The target was the terminase small subunit of an uncultured Caudovirales phage, possibly a single domain of it: MAKFNTLKDTLQIADEYFGYVELYARLARDFVSVGDLPGANYAQRSLVAYVRAAQRELVAAMDISIAAKEQAGIDAVAGQGDEVSADDDWWK

The starting nanobody, numbered sequentially along its chain, was: QVQLVESGGGLVQPGRSLRLSCAASGYDYGIIAMAWYRQAPGKQRELVASIYDLGLTRYADSVKGRFTISRDNGKNTVYLQMNSLKPEDTAVYYCNVDDDDYWGQGTQVTVSS

Predicted starting complex, target first:
């Protein structure tokens, strides 16, 4: 239960950061197109910061997913049941 | 030249609070991201909390609900309010700006009975 909520929450946060990446990439192009160098610099610095934020969230999400798959494999071997990727009972 | 000066650390009993500050200077444009990291002896430096110029925040799971990151953009200063401190929070705390490779001296936080 908590692992699924944590993974879902992490992916939602990553999606929010990717939304800012899209915004600042578009803004950077607009500033470049009109020759506004301070604006372009602000936009590209913001873009880089949010890409790094999204990357950290995706690395965290991958780690959560790997741990959940490892636990599911342990539970399947021990329980002899069908594979379950997100059953509340396996987390106990 | 850029400088990061952390302060506010100390020796406190479990359950007590500390407020860390980090002043960043020498930056000639606005800072987008500020963060706190910590490093205990023999361990790798880990992210504790981060805050962005738009106010977005992120916390390590181990400190959620106990620590609060905030910033004063006018002073290029980031804060970490650390409540309900535990012995496992013992570390040198470092601030970081825009994921740069530059690190200050840090401030020692020790939580012990």

All structures and outcomes here were computed, and none was tested in the laboratory.

The first round, p.Leu54Gln + p.Asp99Gln, changed two loops of the starting design, which served as the template. Leu54 in CDR2 rested on the target's Tyr20, while Asp99 in CDR3 lay against the target's Arg52 and formed a salt bridge with its Arg56. Predicted binding was reduced, and the complex could not be modelled reliably. Losing either a hydrophobic contact or a charge pair could have been responsible.

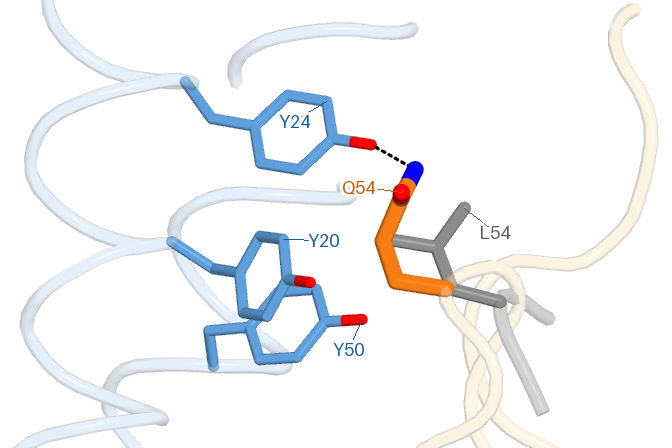
The p.Leu54Gln swap near target Tyr20, Tyr24 and Tyr50, with the old side chain gray, the new one orange and target residues blue. The close-ups each come from a single predicted structure, whose polar contacts are dashed; some don't hold up in repeat predictions, and the text doesn't count them.

Next came p.Gly30Arg + p.Arg58Ser. The backbone of Gly30 in CDR1 hydrogen-bonded to the target's Arg45, and Arg58 in CDR2 touched its Ile13. Predicted binding was essentially unchanged. Arg30 kept the backbone bond and reached target Tyr42, whereas Ser58 only grazed target Tyr17 and Glu57. Either both swaps mattered little or their effects cancelled.

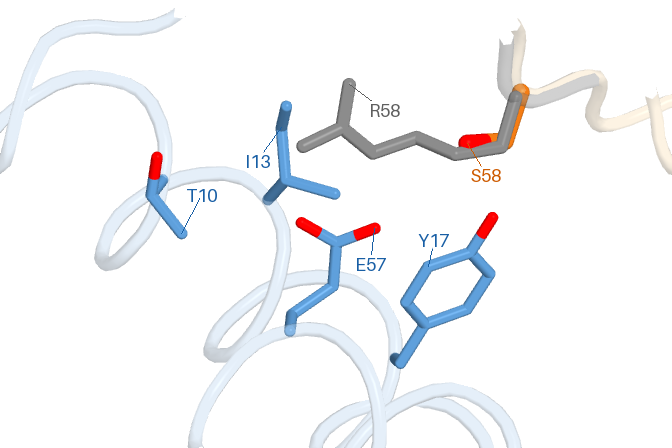
The p.Arg58Ser swap beside target Ile13, Tyr17 and Glu57.

The third round tested p.Gly30Arg alone, at the glycine bonded to target Arg45. Predicted binding again held level. Arg30 leaned on target Tyr42, this time without the backbone bond. Position 30 apparently had room for a side chain, and Arg58 seemed to contribute little at this stage.

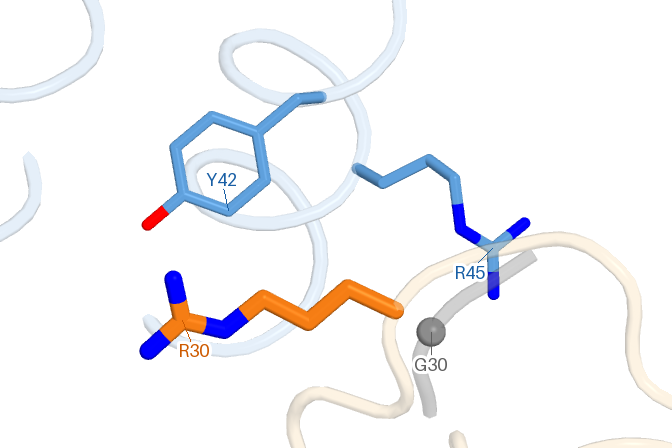
The p.Gly30Arg swap with target Tyr42 and Arg45.

Two tyrosines were replaced in p.Tyr29Asp + p.Tyr52Ser. Tyr29 in CDR1 lay along target Arg45. Tyr52 in CDR2 covered target Ala49, Tyr50 and Ala53 and hydrogen-bonded to Arg56. The variant was a poorer predicted binder, with no dependable placement. Serine probably left that largely nonpolar patch uncovered, although Asp29 may also have contributed.

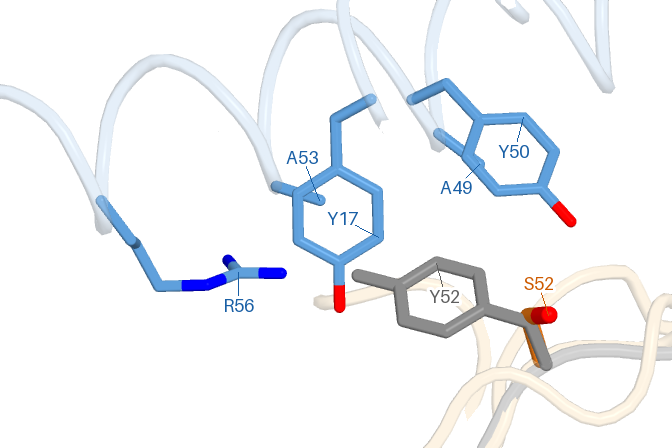
The p.Tyr52Ser swap, overlaid on the template's pose, near target Ala49, Tyr50, Ala53 and Arg56.

With p.Arg58Ser + p.Asp99Ser, serines replaced the binder residues touching target Ile13 and bridging to target Arg56. Predicted binding fell, and the pose became uncertain. Since Ser58 had been tolerated earlier, the missing negative charge at 99 was the likelier cause.

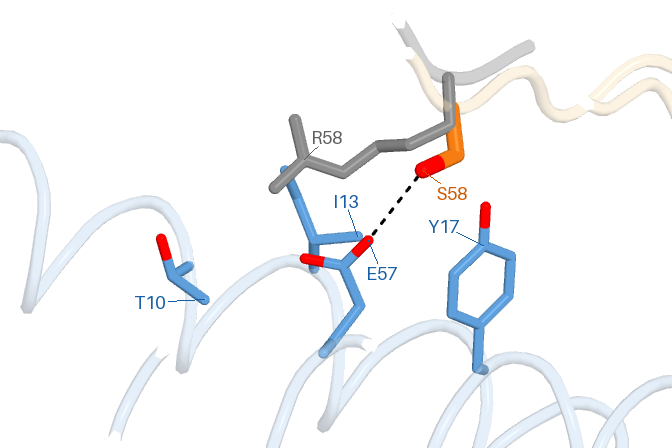
The p.Arg58Ser swap among target Thr10, Ile13, Tyr17 and Glu57.

Round six combined p.Ile32Tyr + p.Asp99Ser. Ile32 in CDR1 nestled among the target's Tyr42, Arg45, Ser46 and Ala49, and Asp99 paired with its Arg56. This was a poorer predicted binder, whose position remained unresolved. A ring may have crowded the isoleucine's niche, but the lost salt bridge was an equally available explanation.

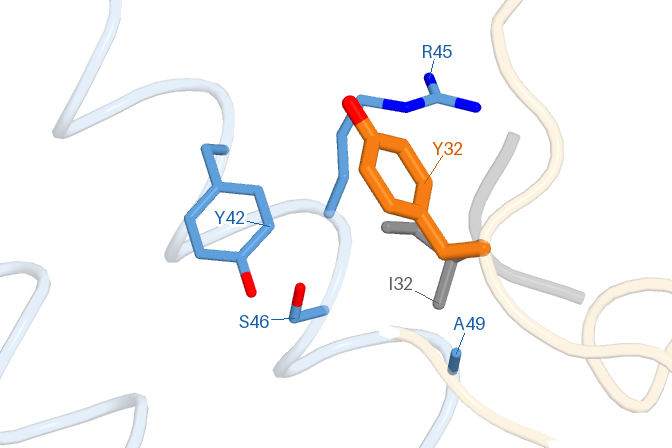
The p.Ile32Tyr swap facing target Tyr42, Arg45, Ser46 and Ala49.

The pair p.Gly30Trp + p.Arg58Lys revisited the binder's contacts with target Arg45 and Ile13. Predicted binding was reduced, and no trustworthy complex emerged. Both positions had accepted other swaps, so the contacts did not explain this. Tryptophan's broad, rigid ring may have fitted less easily than flexible arginine.

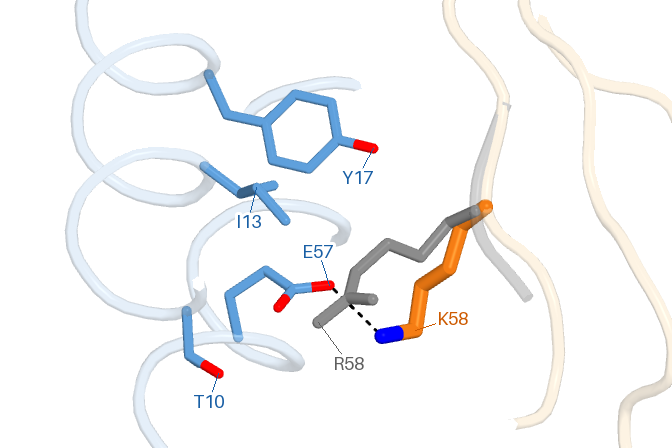
The p.Arg58Lys swap near target Ile13, Tyr17 and Glu57.

In p.Tyr29Ser + p.Leu54Met, the outgoing side chains touched target Arg45 and Tyr20, respectively. Predicted binding stayed about the same. Ser29 merely brushed target Asn41 and Arg45, while Met54 retained the Tyr20 contact. The ring at 29 thus looked dispensable, and one flexible hydrophobic residue seemed able to replace another at 54.

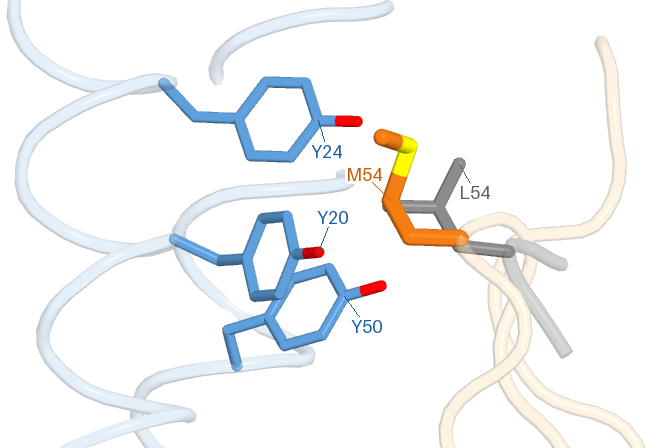
The p.Leu54Met swap beside target Tyr20, Tyr24 and Tyr50.

Round nine introduced p.Ile32Phe + p.Leu56Tyr. Ile32 occupied the niche beside target Tyr42 and Ala49, and Leu56 in CDR2 sat among target Tyr17, Tyr20 and Tyr50. The result was a poorer predicted binder that lacked a convincing pose. Either ring could have been too bulky for a space that suited a branched aliphatic side chain.

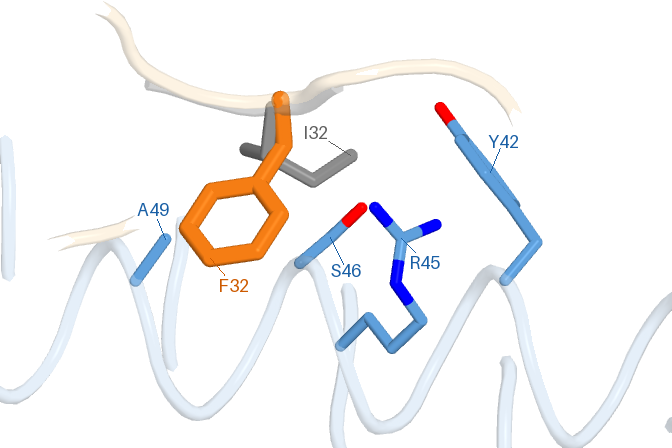
The p.Ile32Phe swap, overlaid on the template's pose, with target Tyr42, Arg45, Ser46 and Ala49.

The single swap p.Asp99Glu lengthened the acid that touched target Arg52 and paired with Arg56. Predicted binding was improved, and this design became the template. Glu99 preserved both interactions and added contact with target Ala53. Its extra methylene probably gave the charge more reach while supplying a little nonpolar surface.

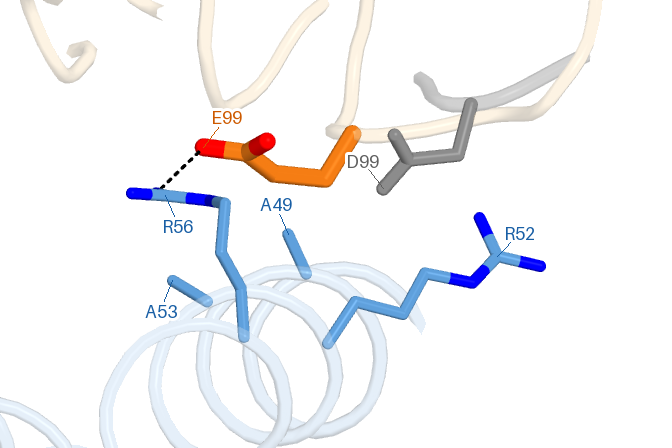
The p.Asp99Glu swap near target Arg52, Ala53 and Arg56.

Then came p.Ile32Leu + p.Asp53Asn. Both old residues touched target Tyr42, Ile32 from its niche and Asp53 in CDR2 with a hydrogen bond. Predicted binding dropped sharply, leaving the binder's placement in doubt. Leucine branches farther from the backbone than isoleucine, and asparagine is a weaker hydrogen-bond acceptor than aspartate, so either modest change might have disturbed this patch.

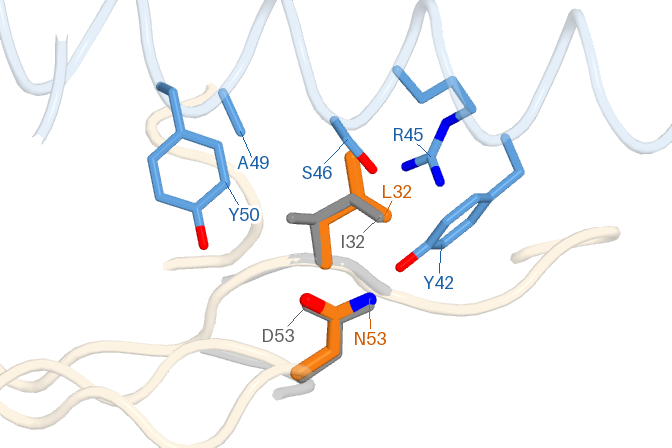
The p.Ile32Leu + p.Asp53Asn swaps, overlaid on the template's pose, near target Tyr42, Arg45, Ser46 and Ala49.

Round twelve was p.Tyr29Ser + p.Tyr52Phe. In the current template, Tyr29 met target Arg45 and Tyr52 met target Tyr50. This was a much better predicted binder and took over as the template. Ser29 still touched Arg45, while Phe52 spread across target Ala49, Tyr50 and Ala53. The binder's framework Leu47 reached target Arg56. Its Arg58 switched salt bridges from target Glu16 to Glu57, although it also approached the like-charged Arg56. Dropping the hydroxyl plausibly let the ring settle onto nonpolar surface, but neither swap was tested alone.

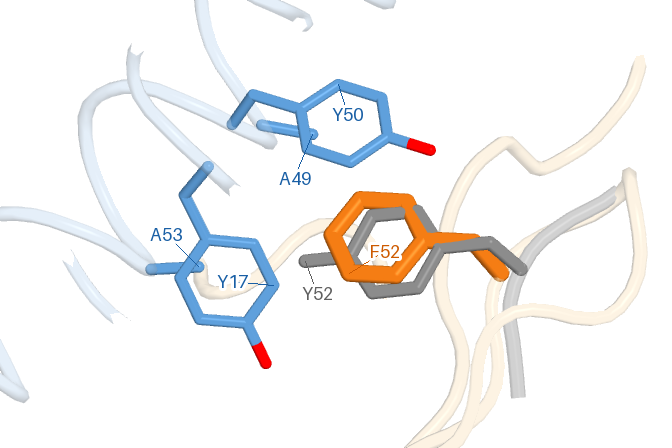
The p.Tyr52Phe swap facing target Tyr17, Ala49, Tyr50 and Ala53.

The following round made p.Ser29Asp + p.Asp98Trp. Ser29 touched target Arg45, while Asp98 in CDR3 formed a salt bridge with that arginine and a backbone hydrogen bond with target Arg52. Predicted binding was greatly reduced. Asp29 hydrogen-bonded to target Asn41, and Trp98 kept the backbone bond while lying against target Ala53 and Arg56. The binder's Glu99 shifted to Arg45, and Leu47 lost its contact. The ring probably could not replace an acid among these arginines, though Asp29 had now appeared in two setbacks.

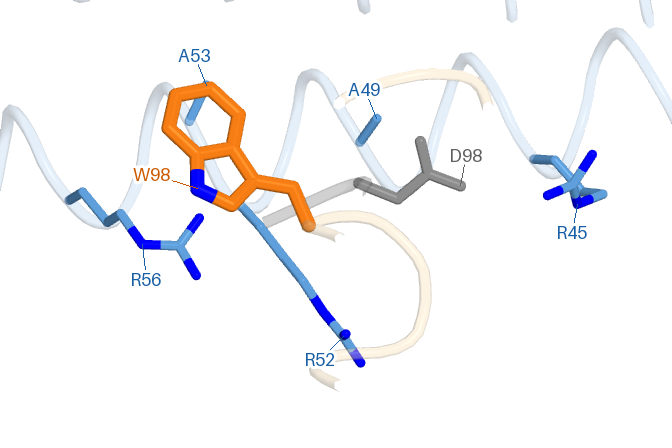
The p.Asp98Trp swap among target Arg45, Arg52, Ala53 and Arg56.

In p.Gly30Val + p.Asp98Glu, both old residues engaged target Arg45, through a backbone bond and a salt bridge, respectively. The design was a better predicted binder and became the new template. Val30 rested on target Tyr42. Glu98 lay along target Ala49 and Arg52 and bridged to Arg56, while the binder's Glu99 turned to Arg45, Val48 and Ala49 on the target. The two acids had traded partners, and the binder's Arg58 no longer sat close to Arg56. Better charge pairing and the valine contact may both have helped.

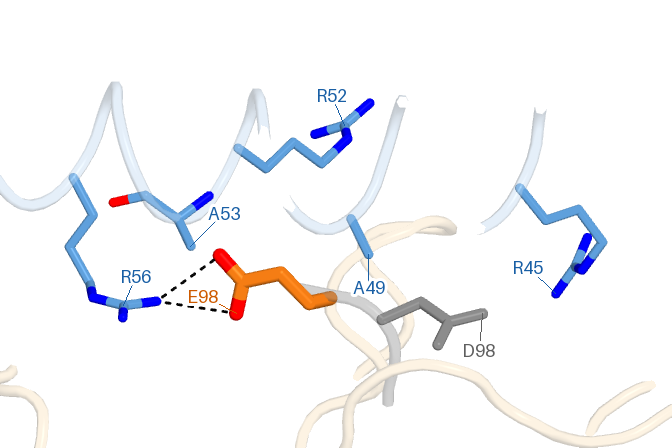
The p.Asp98Glu swap with target Arg45, Ala49, Arg52 and Arg56.

Round fifteen paired p.Ile32Leu + p.Glu99Phe. Ile32 still filled its niche, and Glu99 bridged to target Arg45 while touching Val48 and Ala49. A far poorer predicted binder resulted. Leu32 kept target Tyr42 and Arg45 but lost Ser46 and Ala49. Phe99 moved to target Arg52 and Ala53, with a backbone bond to Arg56. New hydrogen bonds from CDR1 to Arg45 apparently could not offset the looser fit and missing charge.

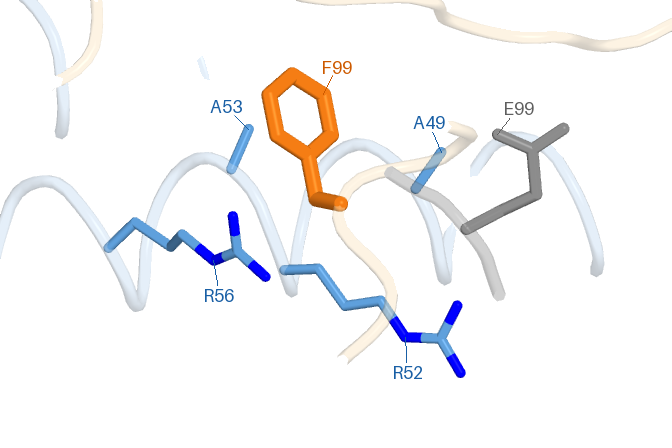
The p.Glu99Phe swap, with the old binder overlaid on the new pose, near target Arg52, Ala53 and Arg56.

With p.Ser50Ala + p.Asp100Ile, the changes fell on a CDR2 serine that skimmed target Tyr17 and Arg56 and a CDR3 aspartate that bridged to target Arg45. Predicted binding was reduced. Ala50 stayed faintly in touch with Arg56, and Ile100 only brushed target Arg52. The lost salt bridge was the more obvious cost, although the serine might also have mattered.

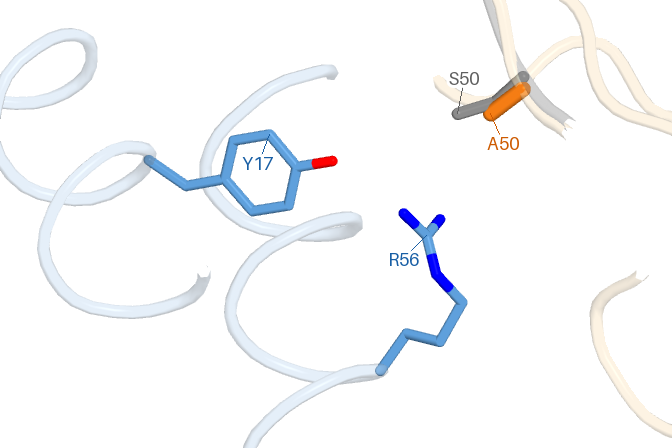
The p.Ser50Ala swap near target Tyr17 and Arg56.

The swaps p.Ser50Leu + p.Asp101Thr altered two marginal contacts, those of Ser50 with target Tyr17 and Arg56 and of Asp101 in CDR3 with target Arg52. Predicted binding declined. Leu50 made only glancing contacts, Thr101 made no lasting ones, and the binder's framework Tyr37 stopped resting against target Arg56. Leucine may have disturbed its neighbors, or removing an acid may have weakened attraction to this arginine-rich surface.

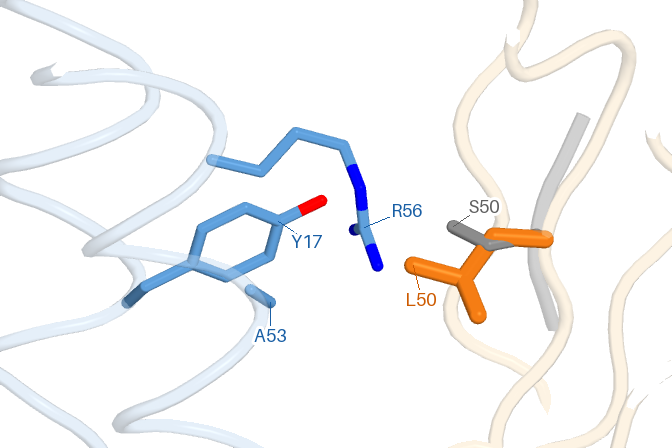
The p.Ser50Leu swap beside target Tyr17, Ala53 and Arg56.

Round eighteen changed only one residue, p.Ile32His, in the niche formed by target Tyr42, Arg45, Ser46 and Ala49. Predicted binding was reduced by a wide margin. His32 touched the first three but missed Ala49. A flat, polar ring seemed a poor substitute for isoleucine's compact hydrophobic shape, consistent with the decline in every earlier variant altered here.

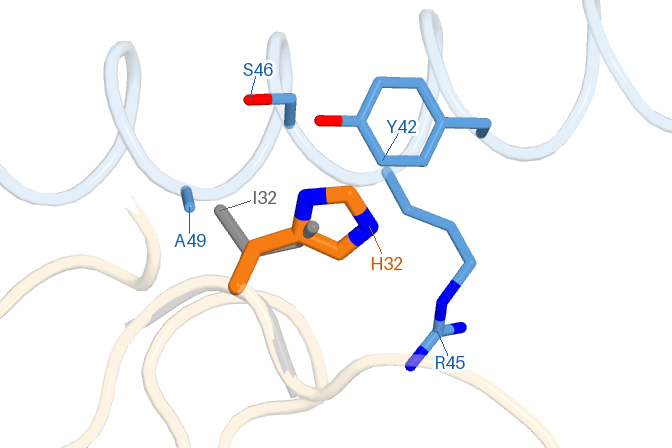
The p.Ile32His swap among target Tyr42, Arg45, Ser46 and Ala49.

The swap p.Glu99Gln put an amide in place of the acid that paired with target Arg45 and touched Val48 and Ala49. It gave a poorer predicted binder. Gln99 retained only the Ala49 contact. Because the two side chains are nearly the same size, this pointed to the charge itself as important.

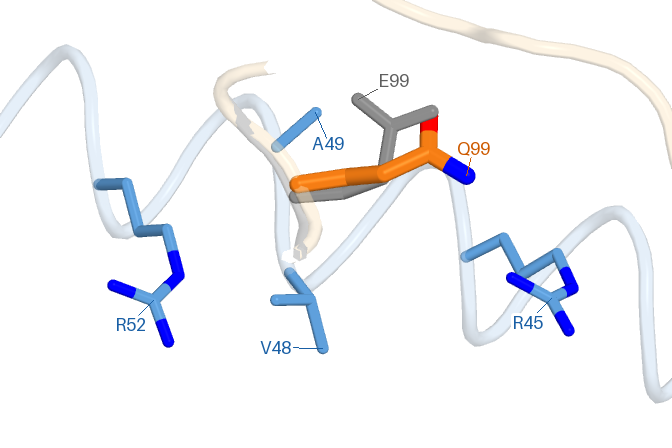
The p.Glu99Gln swap near target Arg45, Val48, Ala49 and Arg52.

The best design came from round fourteen and carried p.Tyr29Ser + p.Gly30Val + p.Tyr52Phe + p.Asp98Glu + p.Asp99Glu. It was a far better predicted binder than the starting nanobody, with a confidently modelled interface.

Its sequence was: QVQLVESGGGLVQPGRSLRLSCAASGYDSVIIAMAWYRQAPGKQRELVASIFDLGLTRYADSVKGRFTISRDNGKNTVYLQMNSLKPEDTAVYYCNVEEDDYWGQGTQVTVSS

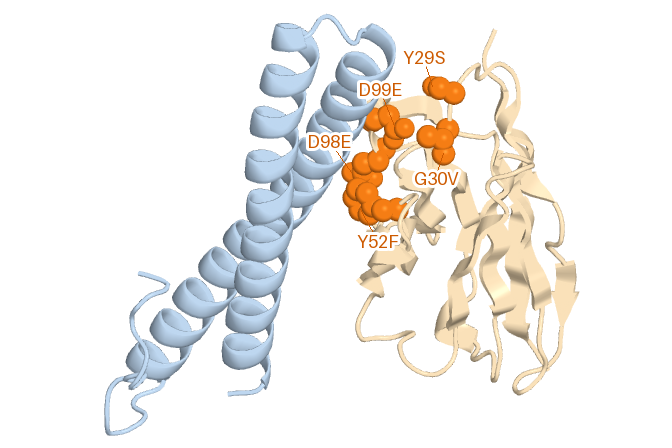
The final complex, with the target pale blue, the binder pale orange and side chains that differ from the start as orange spheres.

Overall, the predictions favored a binder that covered the nonpolar parts of the target's helical face and met its arginines with acids. In CDR3, glutamates at 98 and 99 and aspartate at 100 paired with target Arg56 and Arg45, while the framework's Tyr37 and Leu47 also held Arg56. In CDR1, the preference was for isoleucine at 32, between target Tyr42 and Ala49. Valine at 30 and aspartate at 53 also engaged Tyr42, and a small serine sufficed at 29. In CDR2, the favored arrangement placed phenylalanine at 52 against target Tyr17, Ala49 and Tyr50, leucine at 56 against Tyr17 and Tyr20, and arginine at 58 beside Ile13 and Glu57.

The clearest things to avoid, by these predictions, were replacing Ile32 and neutralizing position 99. Removing other CDR3 acids, shrinking the ring at 52, replacing Ser50 or Asp53, placing aspartate at 29 or glutamine at 54, and adding large rings at 30 or 56 also accompanied weaker predicted binding, though only in paired swaps that left their individual roles uncertain.